Variants of an antibody Fv against a HicB family antitoxin

The target is a bacterial antitoxin of the HicB family, from a type II toxin-antitoxin system, and the sequence here may be one domain of it. The site spans one face of a helix, the loop that follows it, and a neighbouring loop that runs into a strand.

Target sequence: MLEYKGYVGEVVYDDEAEVFHARVINSGPYPIANAEATDVEGIKREFRISIDVYLEGCAELGIAPIAPSAIPRETEVS

Starting antibody Fv: VH: QITLKESGPTLVKPTQTLTLTCTVSGFSHNHYDDHWIRQPPGKALEWLGVIGYLRGTTYNAAFMSRLTITKDNSKNQVVLTMNNMDPVDTATYYCARSLQGPFIYGYWGQGTLVTVSS VL: DIQMTQSPSSLSASVGDRVTITCKASQDISIFLAWYQQKPGKAPKLLIYDATSRVTGVPDRFSGSGYGTDFTFTISSLQPEDIATYFCQQILSTPVTFGQGTKLEIK

Structure prediction before any mutation:
Amino acid sequence: MLEYKGYVGEVVYDDEAEVFHARVINSGPYPIANAEATDVEGIKREFRISIDVYLEGCAELGIAPIAPSAIPRETEVS
Amino acid sequence: QITLKESGPTLVKPTQTLTLTCTVSGFSHNHYDDHWIRQPPGKALEWLGVIGYLRGTTYNAAFMSRLTITKDNSKNQVVLTMNNMDPVDTATYYCARSLQGPFIYGYWGQGTLVTVSS
Amino acid sequence: DIQMTQSPSSLSASVGDRVTITCKASQDISIFLAWYQQKPGKAPKLLIYDATSRVTGVPDRFSGSGYGTDFTFTISSLQPEDIATYFCQQILSTPVTFGQGTKLEIK
């Protein structure tokens, strides 16, 4: 799981294509920031870029961005 | 700042293949979804399909058998190919760009009229 | 597919009048509806998104309301430059679908 500016990204590795994929999971019915990269540092960087492009585009268009929603932290179940 | 421009033929004969190119400029990163939308004269807009940043495509089922959308990020081009054109396909064809989110179209090309006639 | 049914198909009104256009979705689309203005020979221009939110720079005489399946677009005081076709779009799912439009004319 990645986190940037309140948005949470689910990361999946596609072994056949040898790429990581990230998508925002806390932005309502639509993911707002898909990203792909070939390594872990790359997917972290591309995820942040996708979110920044989304936010900058909303500002350019005069649209309020979709706010991130709260997601329970499942990994904290002891 | 983002601009889109459609280019391609304005007259096509029935059964021919239409290819339209959308050239996009004014952006630093490729994290957008690109759409083709058409408007027959005097009628509602019809969504044809979308190609995402990651080149995944979704097509309107009414057109998917003869429709292909491709994207070349090195040339900043989005290409529509539509086979077996018919006079009912006469329309203004727009490319439009949405952010990766709800399909809200804030960026449109000026459109190109494609006439399909014998 | 989600069908968008818009009414009226055309409307004639005087400068200063309140104009109301309705859009009905064939299924619940929550707030996921946009309104566009299209002048002859031009690409559509987005005015309202998420049913009620006005794009920055759009005059406040333009407004939207509704939730679920029944939506309304209002021009509170019609101006001469508002002559256009107006249409709705559901933004919830693919295929993306649009209303047939309302052609607005000045009497």

All structures and outcomes described here are computed predictions, and none comes from an experiment. Numbering is sequential along each chain, and binder residues are marked VH or VL. Each round mutates the parent, meaning the best design so far, and is compared with it.

At the start, VH His29, His31 and Tyr32 gather around Val53 on the target helix, with VH Leu99 and Tyr107 farther along it. VL Tyr49 and Thr56 meet the loop after the helix.

Round 1 puts isoleucine in place of VH Gln100 in CDR-H3 and valine in place of framework residue VL Tyr49. The glutamine hydrogen bonds to the backbone of target Asn34, while the tyrosine lies against target Ile63 and bonds to the Ala64 backbone. Predicted affinity falls, and the parent stays. Both hydrogen bonds disappear: the isoleucine only grazes target Tyr54, and the valine keeps just Ile63. Either loss could be responsible.

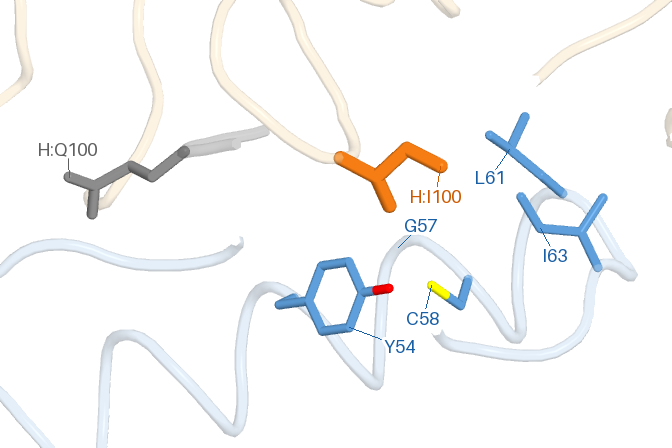
Isoleucine in place of VH Gln100 near target Tyr54, Cys58 and Leu61, with the old binder laid onto the new pose, the old side chain gray, the new one orange and target residues blue. Only one of the repeated predictions is pictured each time, with dashes for its possible hydrogen bonds; only those that persist from model to model count as bonds in the text.

Round 2 tries glycine in place of VH Gln100 alone, removing the side chain that meets target Asn34. Predicted binding is about the same, and the parent is kept. The glycine brushes target Pro31, Ile32 and Tyr54, and neighbouring VH Gly101 gains a backbone hydrogen bond with target Pro31. The glutamine thus seems dispensable, perhaps because the new bond compensates.

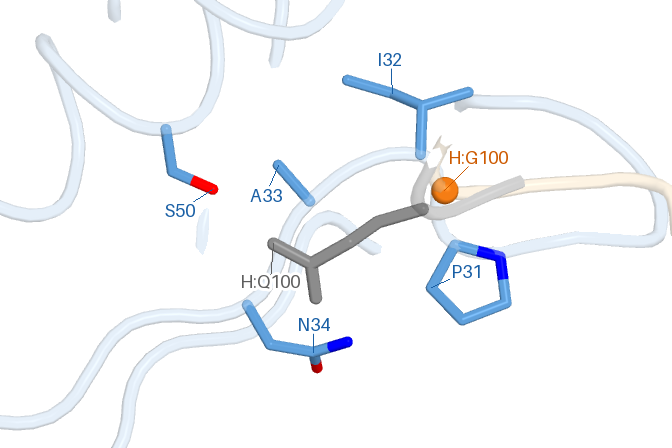
Glycine in place of VH Gln100, with target Pro31, Ile32 and Asn34.

Round 3 combines valine in place of VH Gly101, which lightly touches target Pro31 and Ile32, with arginine in place of VL Tyr49, the partner of target Ile63 and Ala64. The variant comes out far behind in the prediction. Arginine preserves the tyrosine's contacts and valine adds little, but VH Leu99 loses target Gly57 and Cys58. A branched residue replacing glycine may distort CDR-H3, though the arginine could also contribute.

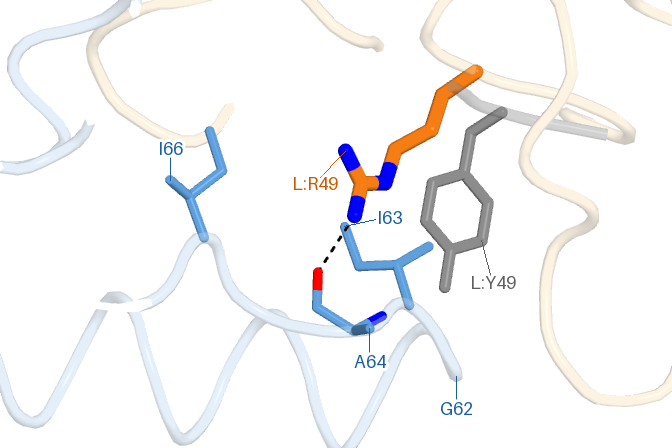
Arginine in place of VL Tyr49, with target Ile63 and Ala64.

Round 4 sets histidine in place of VH Pro102 and phenylalanine in place of VH Ile104, both in CDR-H3. The proline rests on target Tyr30, and the isoleucine just reaches target Ile63. Predicted affinity rises, and this design becomes the parent. Histidine contacts target Tyr30 and Tyr54, and phenylalanine contacts target Tyr30 and Ile63. The two rings probably cover this aromatic and hydrophobic patch more fully, although their contributions cannot be separated.

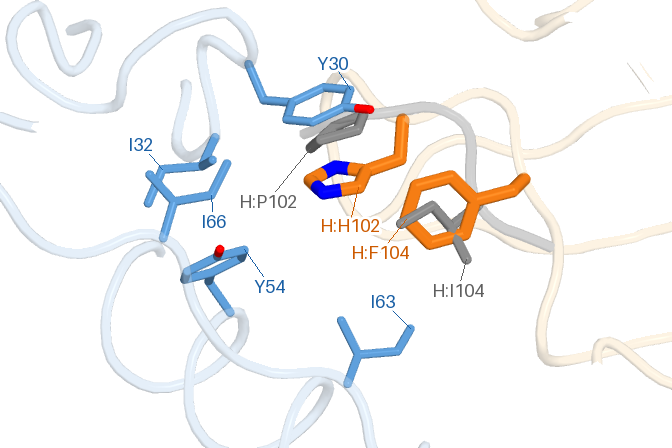
Histidine in place of VH Pro102 and phenylalanine in place of VH Ile104, with target Tyr30, Tyr54 and Ile63.

Round 5 has valine in place of VH Leu54 in CDR-H2 and proline in place of VL Asp50 in CDR-L2. The leucine lies along target Asn34, Ala35 and Glu36, and the aspartate hydrogen bonds to target Tyr30. Predicted binding is much weaker. Neither new residue holds a steady contact, and the binder shifts, bringing VH His102 onto target Ile32 while CDR-H1 loses some helix contacts. Valine is probably too short for the strand, and proline cannot supply the hydrogen bond.

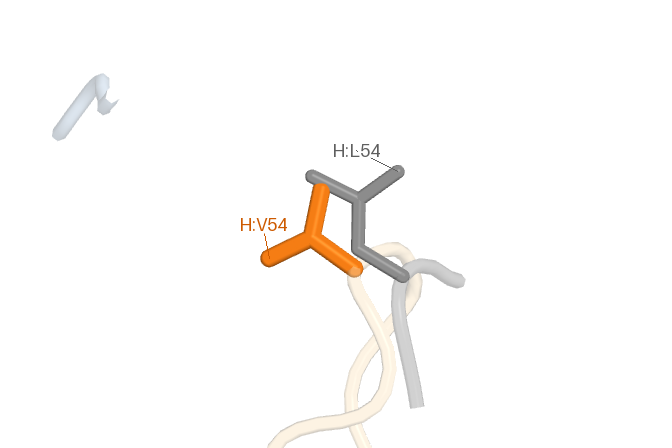
Valine in place of VH Leu54, with the old binder laid onto the new pose.

Round 6 introduces threonine in place of VH Tyr107 in CDR-H3 and isoleucine in place of VL Val55 in CDR-L2. The tyrosine hydrogen bonds to target Glu60 and lies against it and Leu61, while the valine touches target Gly62. The result is far inferior by the score. Threonine only skims target Leu61, and isoleucine meets Ile63 instead of Gly62. Losing the tyrosine's reach to the helix end is a plausible cause.

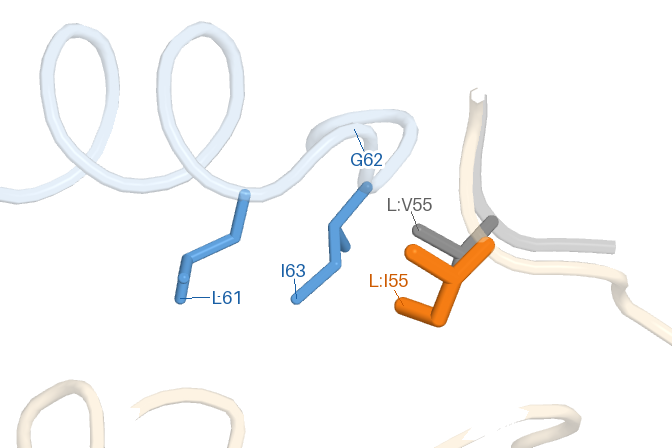
Isoleucine in place of VL Val55, with target Leu61, Gly62 and Ile63.

Round 7 puts leucine in place of VH Tyr53 in CDR-H2 and glutamine in place of VL Thr56 in CDR-L2. In this parent the tyrosine only grazes target Asn34 and Glu46, and the threonine bonds to target Gly62 through both backbone and side chain. Predicted affinity falls. Leucine settles against target Ala35, while glutamine keeps the backbone bond but lacks the side-chain one. These contacts do not establish which mutation is costly.

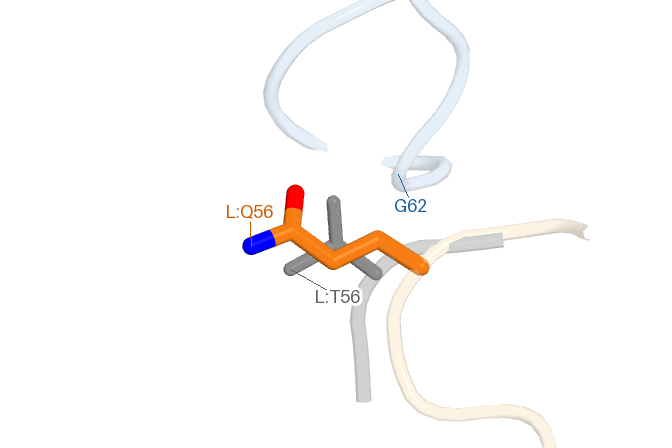
Glutamine in place of VL Thr56, with target Gly62.

Round 8 makes one mutation, histidine in place of VL Thr56, again opposite target Gly62. It comes out level in the prediction and is not carried forward. The side-chain bond goes here too, the backbone bond survives, and the VH Gln1 backbone gains a bond to target Glu60. The threonine hydroxyl therefore appears optional.

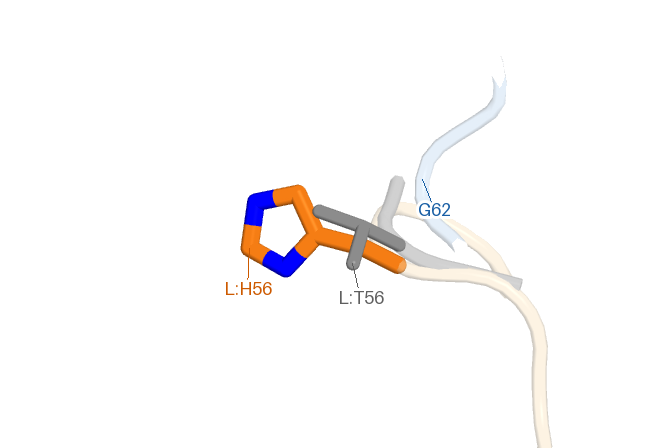
Histidine in place of VL Thr56, with target Gly62.

Round 9 tries phenylalanine in place of VH Leu99, the CDR-H3 residue lying over target Tyr54, Gly57 and Cys58. Predicted affinity is essentially unchanged, so leucine stays. The ring covers the same residues. Target Gly57 has no side chain, which likely leaves room on the helix for either hydrophobic group.

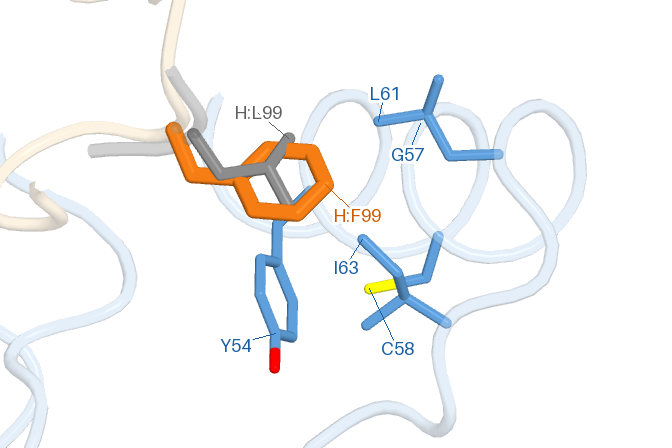
Phenylalanine in place of VH Leu99, with target Tyr54, Gly57 and Cys58.

Round 10 introduces tyrosine in place of VH Gly52, a CDR-H2 residue with no lasting target contact. Predicted binding is stronger, and the variant becomes the parent. The tyrosine makes no steady contact either, but VH His31 gains a hydrogen bond to target Ser50. The effect may be indirect, with the ring supporting the neighbouring binder loops.

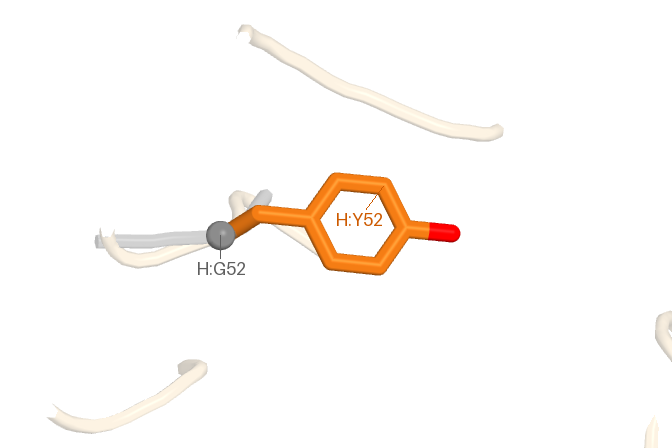
Tyrosine in place of VH Gly52.

Round 11 pairs valine in place of VL Phe32 in CDR-L1 with phenylalanine in place of VL Arg54 in CDR-L2. The original ring rests on target Pro29 and Tyr30, and the arginine just brushes target Gly62. The pair comes out behind in the prediction. Valine scarcely reaches target Tyr30, the new phenylalanine remains peripheral, and VL Val55 loses target Gly62. Reduced cover of the target's Tyr30 loop is a likely contributor.

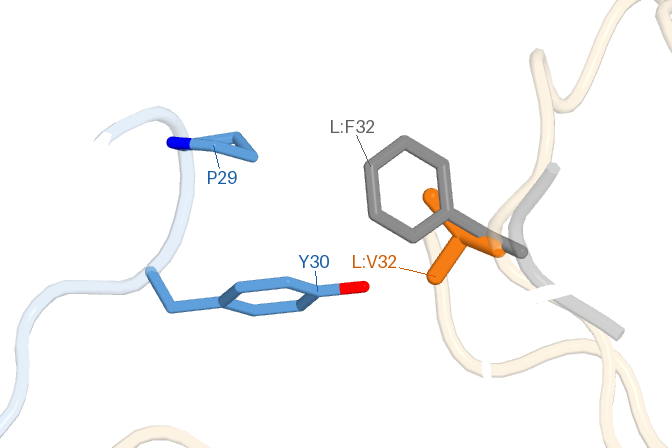
Valine in place of VL Phe32, with target Pro29 and Tyr30.

Round 12 sets asparagine in place of VH Gly101 and aspartate in place of VH Gly106, both in CDR-H3. The first glycine lightly touches target Tyr30 and Pro31, the second target Leu61. Predicted affinity falls sharply. Yet asparagine bonds to the target Pro31 backbone, aspartate contacts Leu61, and VH Arg97 forms a salt bridge with target Glu60. Meanwhile VH His29 leaves the helix and VH Leu99 loses target Leu61. The glycines may permit a loop shape worth more than the added contacts.

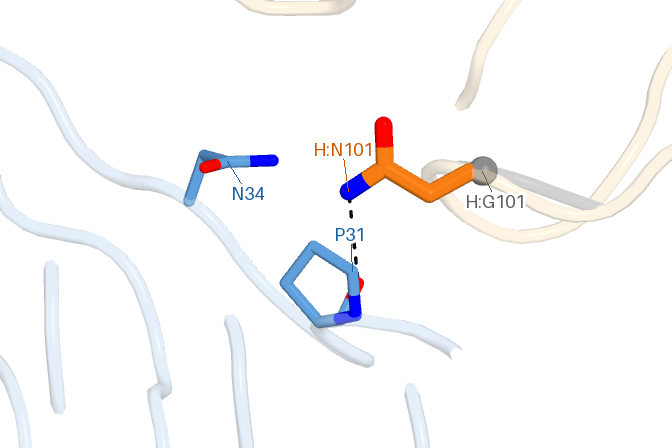
Asparagine in place of VH Gly101, with target Pro31 and Asn34.

Round 13 has histidine in place of VH Leu99, which covers target Tyr54, Gly57, Cys58 and Leu61, and leucine in place of VL Asp50, which bonds to target Tyr30. Predicted binding is far weaker. Histidine loses target Cys58 and Leu61, and the new leucine touches Tyr30 without bonding, though the VL Ile91 backbone now bonds to it. A polar ring may suit the hydrophobic helix patch poorly, and losing the aspartate may add to the cost.

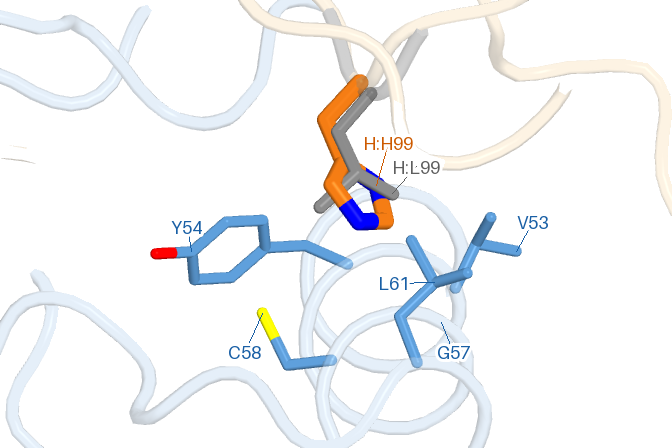
Histidine in place of VH Leu99, with target Tyr54, Gly57, Cys58 and Leu61.

Round 14 combines asparagine in place of VH Gly106, at the edge of target Leu61, with glycine in place of VL Tyr49, which meets target Ile63 and Ala64. This design is greatly inferior by the score. Asparagine presses on target Leu61, while glycine loses the Ala64 bond and most contact with Ile63. The binder shifts, and VH His31 gives up target Glu46 and Ile49. Added bulk at one position and a gap at the other could each unseat it.

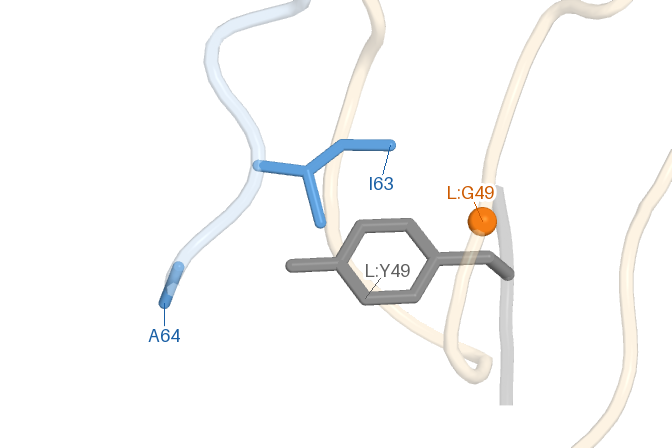
Glycine in place of VL Tyr49, with target Ile63 and Ala64.

Round 15 puts asparagine in place of VH Gln100, now bonded to target Asn34 and Ser50, and glutamate in place of VL Ile91, a CDR-L3 residue that grazes target Tyr30. Predicted binding is weaker. Asparagine touches only target Ile32, glutamate has no steady partner, and VL Asp50 loses its bond to target Tyr30. Since glycine is tolerated in place of VH Gln100 in an earlier parent, the lost glutamine bonds seem an incomplete explanation, and the new charge may matter.

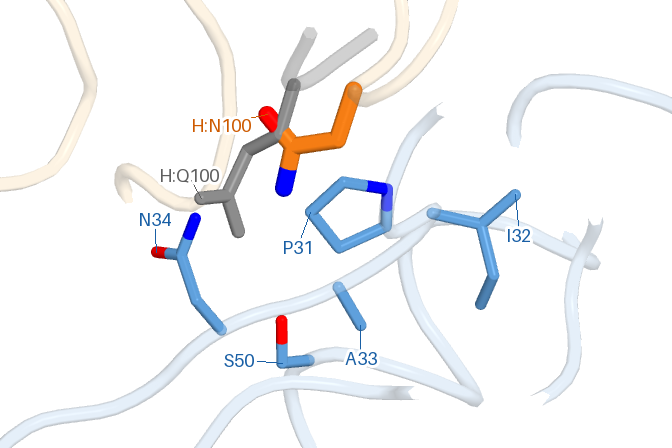
Asparagine in place of VH Gln100, with target Ile32, Asn34 and Ser50.

Round 16 introduces threonine in place of VH Ser98 and isoleucine in place of VH Tyr105, CDR-H3 residues without steady target contacts. The variant comes out ahead in the prediction and becomes the parent. Neither new side chain engages the target, but VH His102 now lies against target Tyr54 and hydrogen bonds to it, and VH Gln100 gains target Ile32. One or both mutations probably adjust how the loop presents these residues.

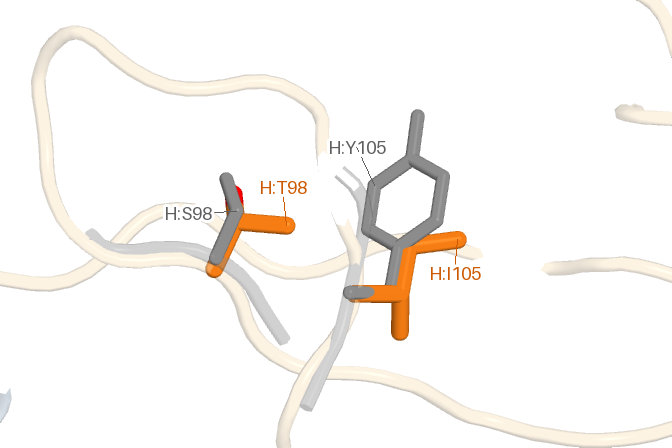
Threonine in place of VH Ser98 and isoleucine in place of VH Tyr105.

Round 17 tries arginine in place of VH His102, which contacts target Tyr30, Tyr54 and Ile66, with isoleucine in place of VH Tyr107, which contacts target Glu60 and Leu61. Predicted affinity falls steeply. Arginine retains only target Tyr30, and isoleucine only Leu61. Each mutation removes a ring that provides both packing and a hydrogen bond, so both plausibly contribute.

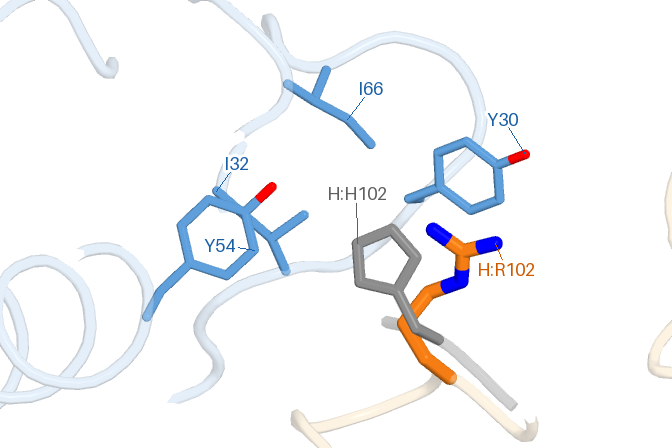
Arginine in place of VH His102, with target Tyr30, Tyr54 and Ile66.

Round 18 sets arginine in place of VH Tyr107, on target Glu60 and Leu61, and glutamine in place of VL Val55, on target Gly62. It comes out far behind in the prediction. Glutamine adds a bond to the target Leu61 backbone, but arginine forms no salt bridge with Glu60, and the backbones of VH Gln1 and Ile2 lose their bonds to that glutamate. An opposite charge appears a poor substitute for the tyrosine's fit, although the glutamine's share is unknown.

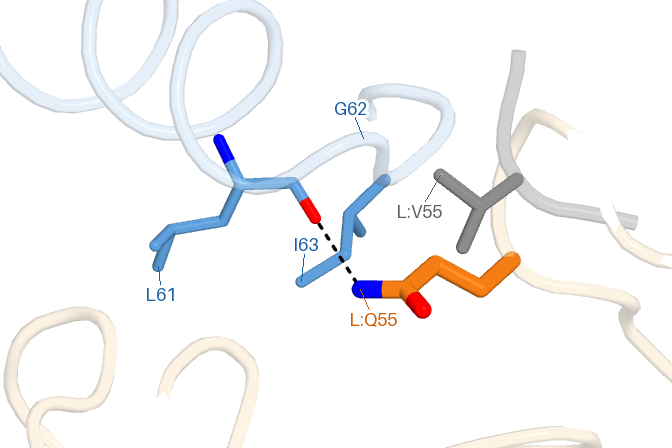
Glutamine in place of VL Val55, with target Leu61, Gly62 and Ile63.

The best design is the one from round 16, with far stronger predicted binding than the start. It carries VH Tyr52, Thr98, His102, Phe104 and Ile105, and its VL is unchanged.

Its sequence: VH: QITLKESGPTLVKPTQTLTLTCTVSGFSHNHYDDHWIRQPPGKALEWLGVIYYLRGTTYNAAFMSRLTITKDNSKNQVVLTMNNMDPVDTATYYCARTLQGHFFIGYWGQGTLVTVSS VL: DIQMTQSPSSLSASVGDRVTITCKASQDISIFLAWYQQKPGKAPKLLIYDATSRVTGVPDRFSGSGYGTDFTFTISSLQPEDIATYFCQQILSTPVTFGQGTKLEIK

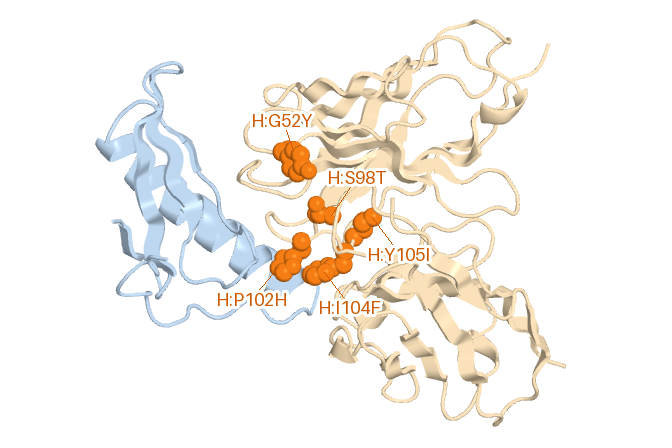
The whole final complex, with the target pale blue, the binder pale orange and the side chains that differ from the start as orange spheres.

Against this target, the predictions favor aromatic and hydrophobic side chains supported by hydrogen bonds. On the helix, that means leucine or phenylalanine at VH 99 over target Gly57 and Cys58, and VH Tyr107 at target Glu60 and Leu61, with the untested VH His29, His31 and Tyr32 around target Val53. The patch of target Tyr30, Tyr54 and Ile63 favors VH His102 and Phe104 together. Around these, the preferred designs keep VL Tyr49 at target Ile63 and Ala64, VL Phe32 and Asp50 near target Tyr30, and VH Leu54 on the strand. Away from direct contact, the predictions favor VH Tyr52 and the pair of VH Thr98 and Ile105, while VH Gln100 and VL Thr56 allow some variation.

The predictions disfavor designs that shrink the contacting rings or exchange them for arginine, put a polar residue at VH 99, or add side chains at VH Gly101 and Gly106. Each of these cautions rests on paired mutations, so it applies most firmly to the combinations tried.